# A nanobody on the helical face of ribosomal protein bS6

The surface this nanobody covers is largely helical, with arginine and lysine side chains lying next to a small hydrophobic patch. It belongs to the small ribosomal subunit protein bS6 from Nitrospirota.

Target: MNIYESMIILNAAISDEEADTAVTRIKDLITGQGGEVLKVDVWGRRKLSYEIKKQKKGLYVLLFYKAPASTIRKLEELFKVFDTVVKYIIFRLGRKQVQNLEKAEPATETPAEQKIQG

Starting nanobody: EVKLVESGGGLVQPGGSLRLSCAASGSISSFLFMGWYRQTPGKQRDLVADISKDGSTEYGDSVKGRFTISRDNTKNTVYLQMNSLKPEDTAVYYCYGIEPFDADYWGQGTQVTVSS

Predicted complex (target, then binder):
Amino acid sequence: MNIYESMIILNAAISDEEADTAVTRIKDLITGQGGEVLKVDVWGRRKLSYEIKKQKKGLYVLLFYKAPASTIRKLEELFKVFDTVVKYIIFRLGRKQVQNLEKAEPATETPAEQKIQG
Amino acid sequence: EVKLVESGGGLVQPGGSLRLSCAASGSISSFLFMGWYRQTPGKQRDLVADISKDGSTEYGDSVKGRFTISRDNTKNTVYLQMNSLKPEDTAVYYCYGIEPFDADYWGQGTQVTVSS
Repeated sequence: MNIYESMIILNAAISDEEADTAVTRIKDLITGQGGEVLKVDVWGRRKLSYEIKKQKKGLYVLLFYKAPASTIRKLEELFKVFDTVVKYIIFRLGRKQVQNLEKAEPATETPAEQKIQG
Repeated sequence: EVKLVESGGGLVQPGGSLRLSCAASGSISSFLFMGWYRQTPGKQRDLVADISKDGSTEYGDSVKGRFTISRDNTKNTVYLQMNSLKPEDTAVYYCYGIEPFDADYWGQGTQVTVSS
């Protein structure tokens, strides 16, 4: 079991209900594979640093979860078929980051500077 | 609604082989992944094998090299060929499917027992 952090950027034009449906499916995939969702943090609609698929805004959702490593391959395939997912990034958290997450109330502003797969 | 039904379980001697089948009641062409988990009493379920829509496979460490998964979309069926079976392989084997927009699908399980 590893701990992961995922930033998912959804199409800003979708409704809150559509966003909730997408997030719920992602959470259900994680739990179905034997994982556990630790936190969901919806950052809201924000400007993208550059235009993606003719979009200048995205709906940012941050997830923290515990899962077997095999779950990541499944999540990536799900994101590829979700038309509402504009971009995503998945980080594996280290031991120190996990300890900090467990102790602190989350107020994460920005994930680590990493290339976004899409 | 798609339902998954496992078959091919049973009792076999160590070193023997079994072939599990997981038949779907409808099309599996939209499934991103189909595969098998197994569970022994009092333990968490373990990934045995899965196969993606494009045919890529993954195996649990304890079965790698002994088990082979395959997928036939025209028959809506997934197969698990289990060779060189060991007593440690004794478990209930569950078929599962992952679709993009619906909840995951799970079969009811089939018992595999490896005993001399």

Numbering runs sequentially along each chain, without an antibody scheme. Nothing here is measured: the complexes are computed, and each effect on binding is judged from the modelled interface.

At the start, the binder's CDR1 rests on the target's R73, K74, E77, L78 and V81. CDR2 meets S70, R73 and K74, CDR3 reaches from K74 to R25, V81 and F82, and framework residue Y37 hydrogen-bonds to the target's Q33. Every change is made in the binder, and each trial is compared with the parent, the best design up to that point.

## Trial 1: P100→Y

P100, in CDR3, packs against the target's V81, and its backbone hydrogen-bonds to R25. Relative to the parent, P100→Y seems to strongly disfavor the predicted complex. No reliable pose emerges, so the starting design stays. Proline restrains the backbone, and a bulky tyrosine may both loosen the loop and crowd V81.

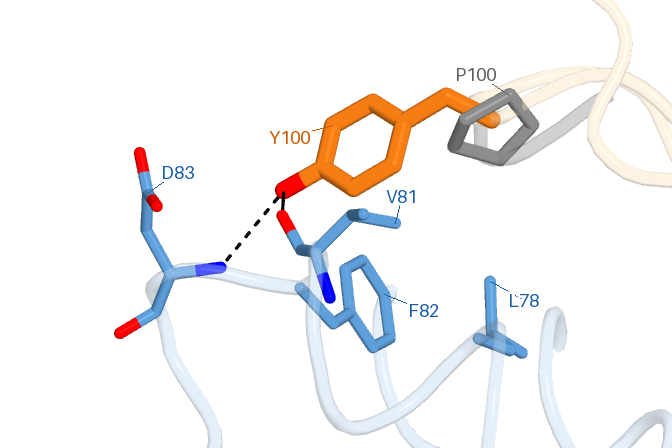
P100→Y near the target's L78, V81 and F82, with the old side chain gray, the new one orange and target residues blue. Dashes in these pictures mark polar contacts in a single prediction; the discussion ignores those that don't recur across predictions.

## Trial 2: L32→R + P100→V

L32, in CDR1, lies against the target's L78 and V81, sharing the latter with P100. The predicted effect on binding is very unfavorable, and the binder finds no convincing placement. Arginine brings charge to a greasy patch and valine lacks proline's ring, so either could be responsible.

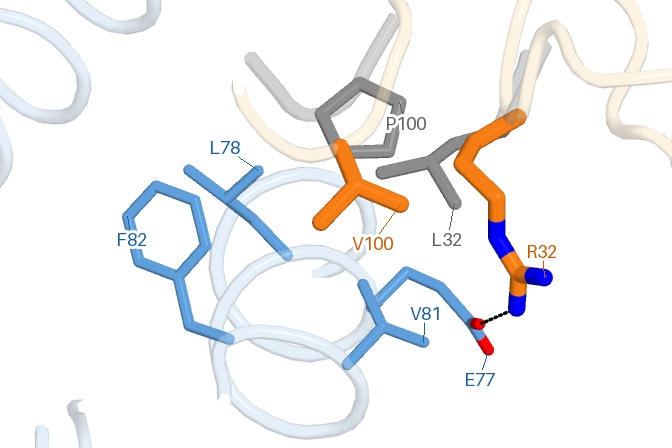
L32→R + P100→V beside the target's E77, L78, V81 and F82.

## Trial 3: F33→E + S56→L

F33, in CDR1, packs against the target's R73, K74 and E77, while S56, in CDR2, hydrogen-bonds to R73. After these changes, the binder is expected to hold on far more loosely than the parent. The model settles on no trustworthy pose. Glutamate might seem suited to basic neighbours, but it gives up the ring's broad surface and may repel E77; leucine, meanwhile, has no hydroxyl to offer.

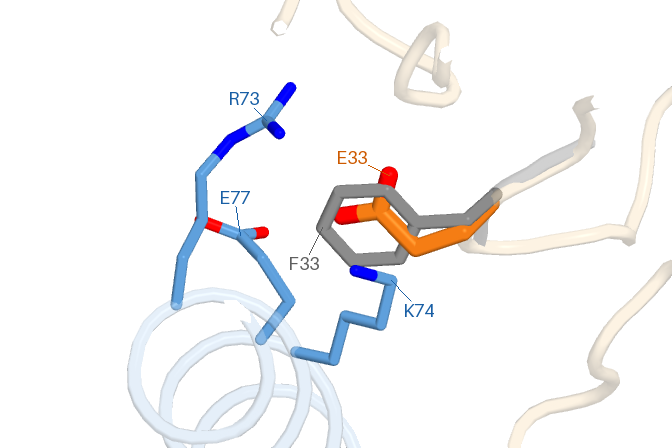
F33→E, laid onto the parent's pose, with the target's R73, K74 and E77.

## Trial 4: D50→G + T57→Y

In CDR2, D50 forms salt bridges with the target's R73 and K74, whereas T57 only grazes R73. For this pair, predicted binding is much lower, with no dependable pose. Removing the carboxylate that answers those positive charges is the natural suspect, though the added tyrosine cannot be cleared.

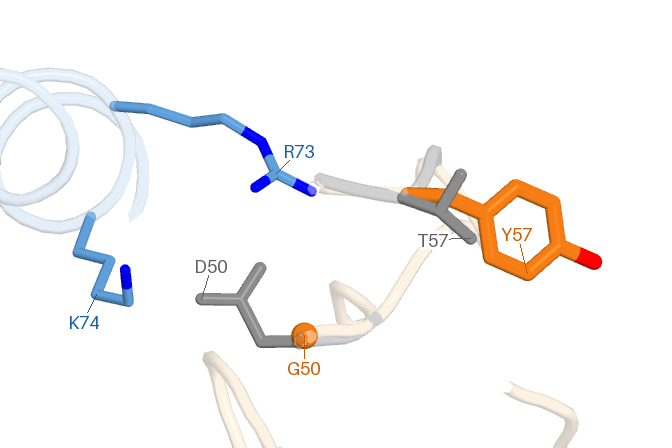
D50→G + T57→Y, laid onto the parent's pose, with the target's R73 and K74.

## Trial 5: S56→N + E58→V

Both CDR2 residues engage the target's R73, S56 by hydrogen bonding and E58 by a salt bridge; E58 also packs against S70. Taken together, the changes appear roughly binding-neutral in the model, and the parent stays.

N56 hardly reaches R73, V58 packs against it, and the binder's Y96 trades packing on the target's K74 for a hydrogen bond. These polar links to R73 therefore look replaceable, perhaps because the new contacts compensate.

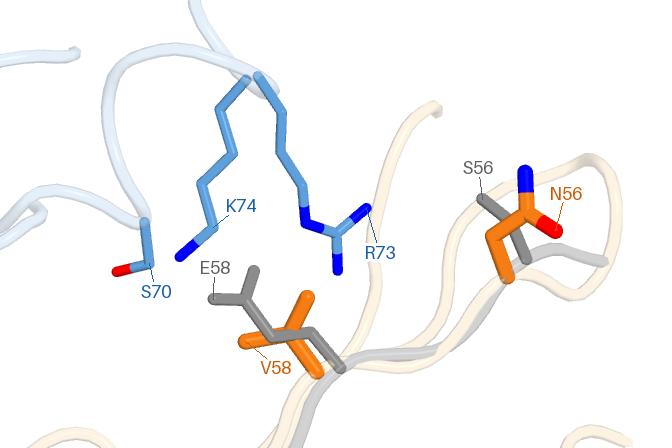
S56→N + E58→V with the target's S70, R73 and K74.

## Trial 6: T57→D + D104→T

T57 sits at the fringe of the target's R73, and D104, in CDR3, forms a salt bridge with R25. Carrying both changes, the binder is essentially unchanged in predicted binding, and neither is kept.

D57 remains peripheral, while T104 makes a backbone hydrogen bond to the target's D28. The binder's F101 gains packing on V81, and its D102 loses a backbone hydrogen bond to R25. Gains and losses plausibly cancel.

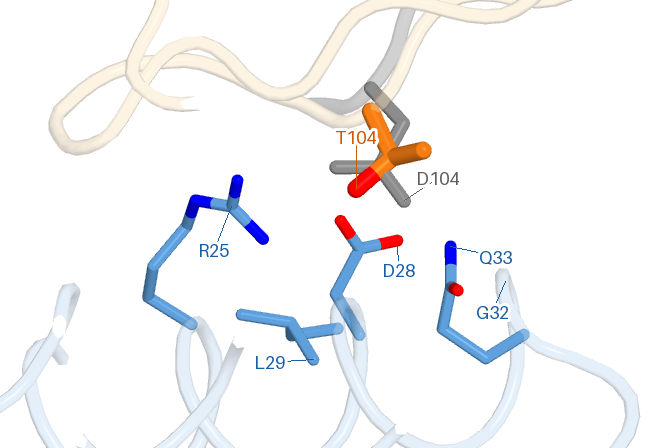
D104→T with the target's R25, D28, L29 and Q33.

## Trial 7: Y96→M + D102→P

Y96, at the base of CDR3, packs against the target's K74, and the backbone of D102 hydrogen-bonds to R25. Relative to the parent, the pair seems to favor the modelled complex, and this design becomes the parent.

Neither new residue does much directly: M96 brushes the target's Q33 and K74, and P102 brushes R25. The binder's F101, however, now packs against R25. The loop may be seated better, though the credit cannot be divided between the changes.

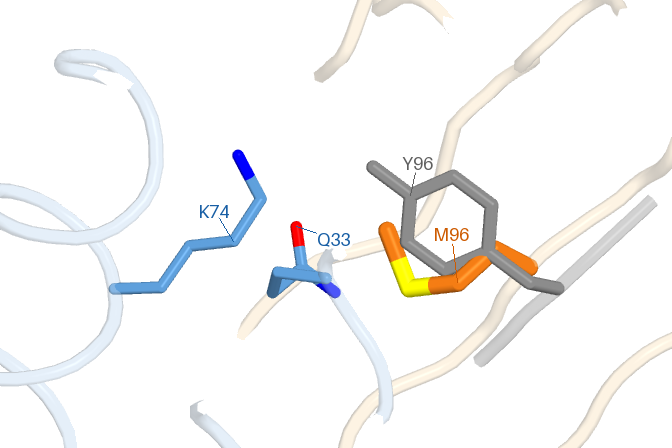
Y96→M with the target's Q33 and K74.

## Trial 8: E58→K + F101→Y

E58 pairs with the target's R73, and F101, in CDR3, packs against R25 and F82. The computed effect on binding is unfavorable, so both changes are dropped.

Y101 keeps that packing and adds the target's T21, but K58 scarcely touches R73. Since valine was tolerated at 58 in trial 5, repulsion between like charges is a likelier explanation than the lost salt bridge alone. The tyrosine may also contribute.

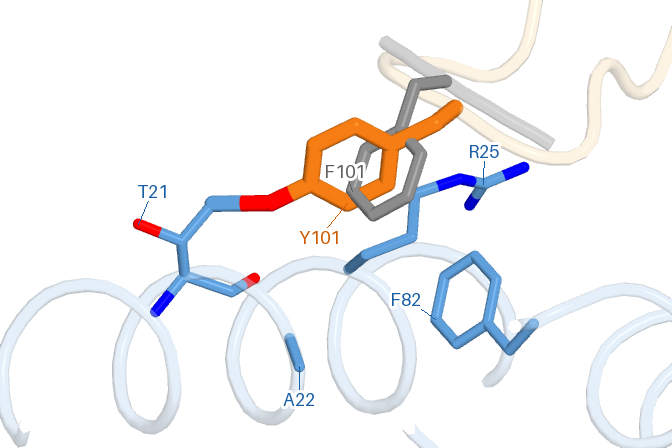
F101→Y with the target's T21, A22, R25 and F82.

## Trial 9: M96→Y + P100→V

M96 lightly touches the target's Q33 and K74, while P100 contacts R25 and V81. After these changes, the predicted hold on the target is far looser than the parent's, and no credible pose is found. Tyrosine at 96 was compatible with docking in the starting design, so suspicion falls mainly on losing the proline.

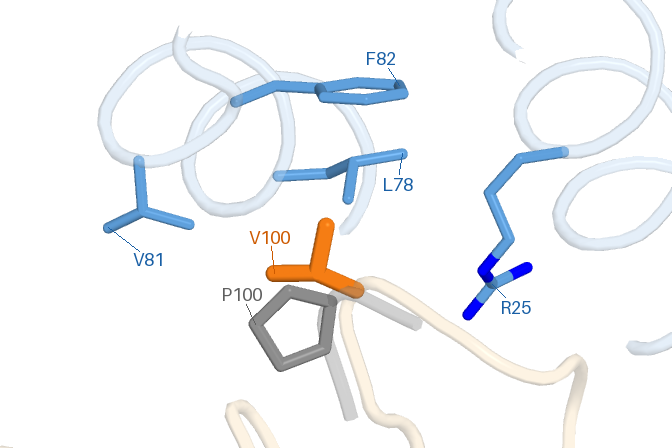
P100→V with the target's R25, L78, V81 and F82.

## Trial 10: L32→I

L32 packs against the target's L78 and V81. For L32→I, predicted binding is about steady, and leucine is retained. Isoleucine keeps L78 and picks up E77 in place of V81. The patch apparently accepts either shape of a medium-sized aliphatic side chain.

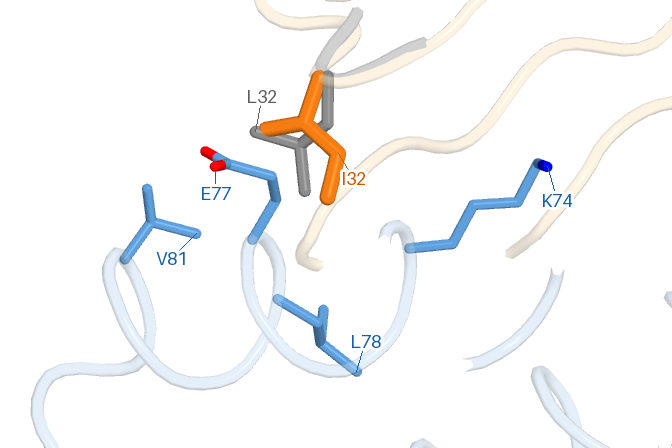
L32→I with the target's K74, E77, L78 and V81.

## Trial 11: F33→M + P100→A

F33 lies across the target's R73, K74 and E77, and P100 sits against V81 with its backbone bonded to R25. Taken together, the changes appear to disfavor predicted binding severely, leaving no reliable pose.

Methionine is hydrophobic but lacks a flat ring, and alanine frees the backbone. Either may hurt, but large, branched and small replacements for P100 have now all accompanied a lost pose, which points to backbone shape more than size.

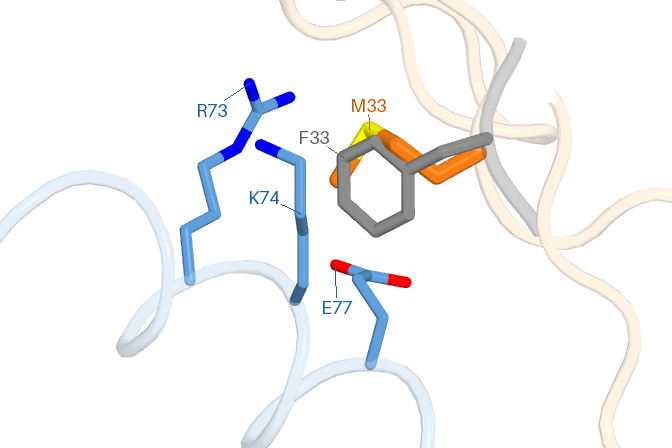
F33→M with the target's R73, K74 and E77.

## Trial 12: A103→R

A103, in CDR3, makes only glancing contact with the target's R25. Carrying A103→R, the binder is improved in predicted binding and becomes the parent. R103 is just as peripheral to R25, and the only new contact is the binder's L32 packing against the target's E77. The contacts do not really explain the gain.

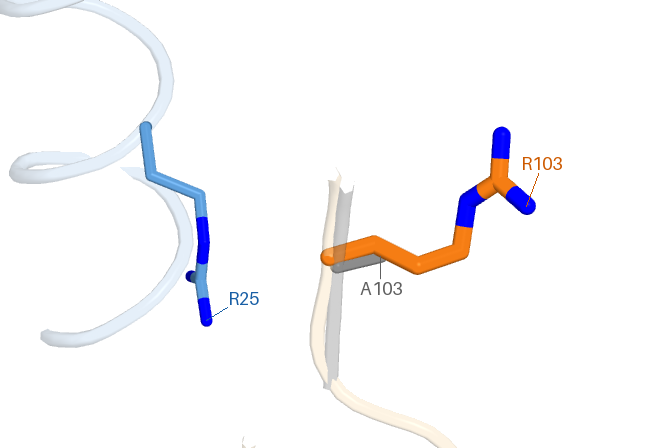
A103→R beside the target's R25.

## Trial 13: F33→Y + P102→Y

F33 packs against the target's R73, K74 and E77, while P102 just brushes R25. Relative to the parent, the pair seems to strongly disfavor the computed complex and is discarded.

Y33 keeps K74 and E77 but loses R73, and Y102 stays marginal. The binder's S56 no longer hydrogen-bonds to R73, although E58 gains packing there, and F101 leaves the target's T21. Both regions are disturbed, so both changes may contribute.

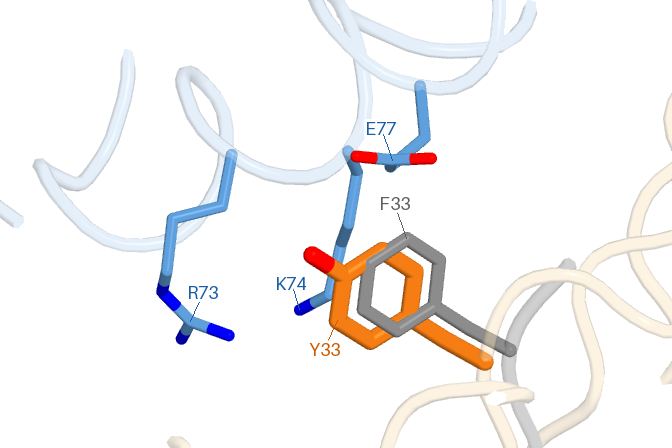
F33→Y with the target's R73, K74 and E77.

## Trial 14: I98→L + D104→E

In CDR3, I98 packs against the target's L29 and K74, and D104 forms its salt bridge with R25. The predicted effect on binding is very unfavorable, with no well-defined pose.

Both changes are conservative, but leucine branches differently and glutamate reaches farther. Position 104 tolerated threonine in trial 6, which hints that the fit of I98 is the more delicate, though neither change is tested alone.

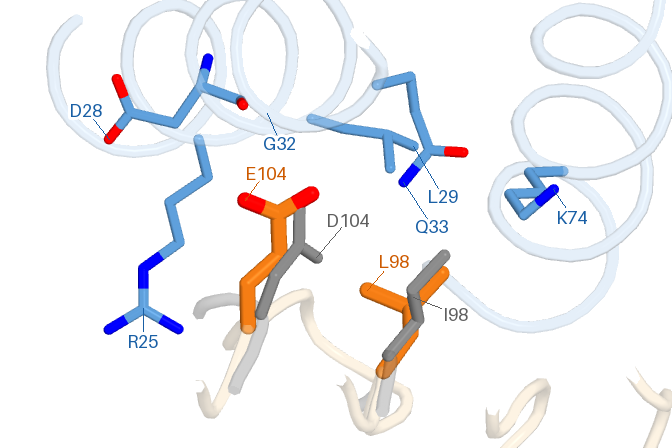
I98→L + D104→E with the target's R25, D28, L29 and K74.

## Trial 15: S56→Y

S56 hydrogen-bonds to the target's R73 through both backbone and side chain. After S56→Y, the binder is predicted to hold on more loosely than the parent, which stays.

Y56 packs against R73 without those bonds, and the binder's L32 loses contact with the target's E77. Asparagine also gave up the bonds in trial 5 at no net cost, so the ring's bulk may be the problem.

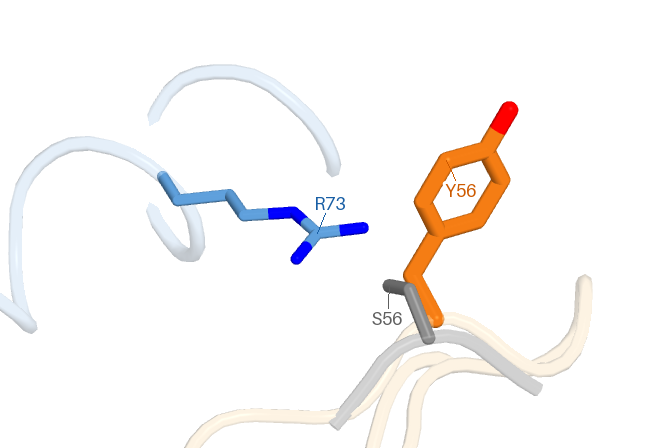
S56→Y beside the target's R73.

## Trial 16: P102→R + R103→G

Both CDR3 residues lie at the margin of the target's R25. For this pair, predicted binding is higher, and the design becomes the parent.

R102 has no persistent target contact, G103 only grazes R25, and the binder's F101 loses its packing on T21 and R25. The contacts offer no explanation; glycine may let the loop adopt a more comfortable turn, but that is conjecture.

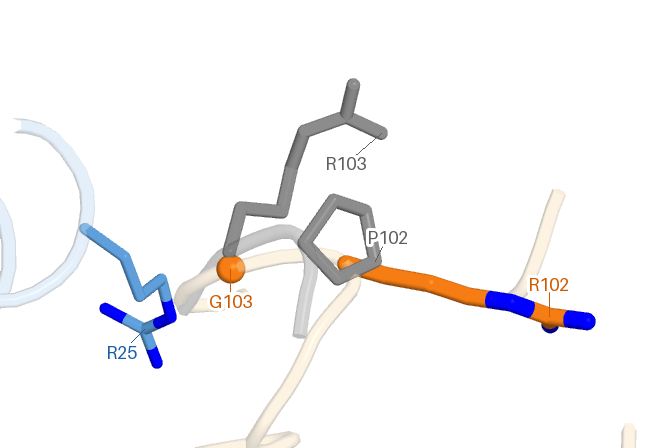
P102→R + R103→G beside the target's R25.

## Trial 17: F33→Y

F33 still rests on the target's R73, K74 and E77. Taken on its own, F33→Y appears to disfavor binding in the model, and phenylalanine stays.

As in trial 13, Y33 loses R73 and the binder's S56 loses its hydrogen bonds to that arginine. E58 gains packing on R73 and the binder's Y37 gains a hydrogen bond to K74, evidently without making up the difference. The added hydroxyl probably disturbs how the ring and R73 fit together.

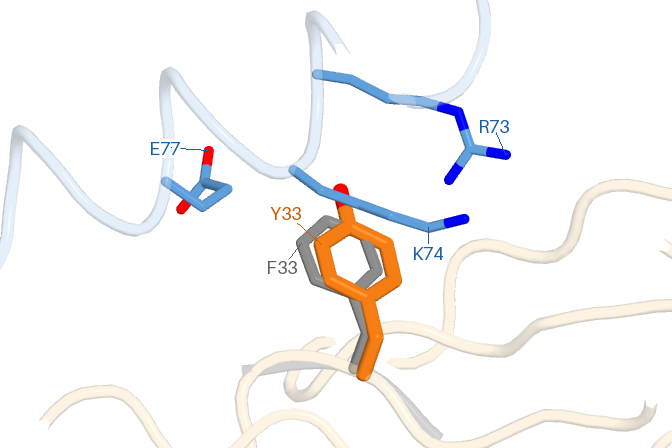
F33→Y with the target's R73, K74 and E77.

## Trial 18: S52→W + G103→R

S52, in CDR2, lightly touches the target's R73, and G103 does the same at R25. Carrying both changes, the binder is badly impaired in predicted binding and has no credible pose, so the parent stands.

Tryptophan may simply not fit beside R73. Arginine at 103 helped in trial 12, but it now follows R102 instead of a proline, so it could share the blame.

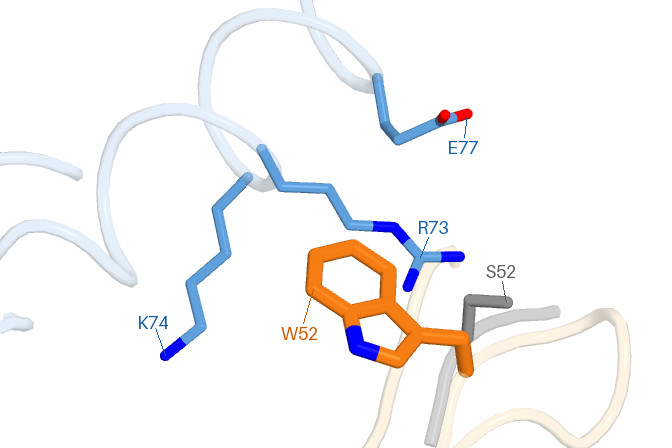
S52→W with the target's R73, K74 and E77.

## The final design

The best design is the one from trial 16, which differs from the start by Y96→M + D102→R + A103→G. Its predicted binding is far better than the starting nanobody's, although the modelled interface is only moderately confident.

Final nanobody: EVKLVESGGGLVQPGGSLRLSCAASGSISSFLFMGWYRQTPGKQRDLVADISKDGSTEYGDSVKGRFTISRDNTKNTVYLQMNSLKPEDTAVYYCMGIEPFRGDYWGQGTQVTVSS

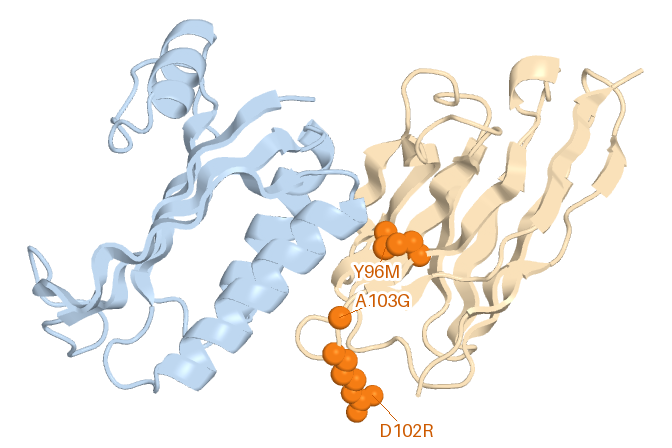
The whole final complex, with the target pale blue, the binder pale orange and the side chains that differ from the start as orange spheres.

## What this target wants

Around the target's R73 and K74, the predictions favor phenylalanine at binder position 33, where even tyrosine costs something, and a carboxylate at 50, though D50 is never changed alone. Small polar residues suit 52 and 56. Position 58 can be acidic or, alongside N56, valine.

The target's L78 and V81 are best met by leucine or isoleucine at binder position 32 and proline at 100. The favored design also keeps I98 against the target's L29 and K74, F101 against F82, and Y37 hydrogen-bonded to Q33. The target's R25 is held by the backbone of binder residues 99 and 100 and by a salt bridge from D104 that appears replaceable.

The predictions argue against replacing P100 or F33 and against bulky rings in CDR2 beside R73. Less firmly, since these come from paired changes, they discourage positive charge at 32 or 58 and reshaping I98. All the predicted gains come from changes at 96, 102 and 103, CDR3 positions that end up with little direct contact, so the favored approach is to preserve the contacting core and vary the loop around it.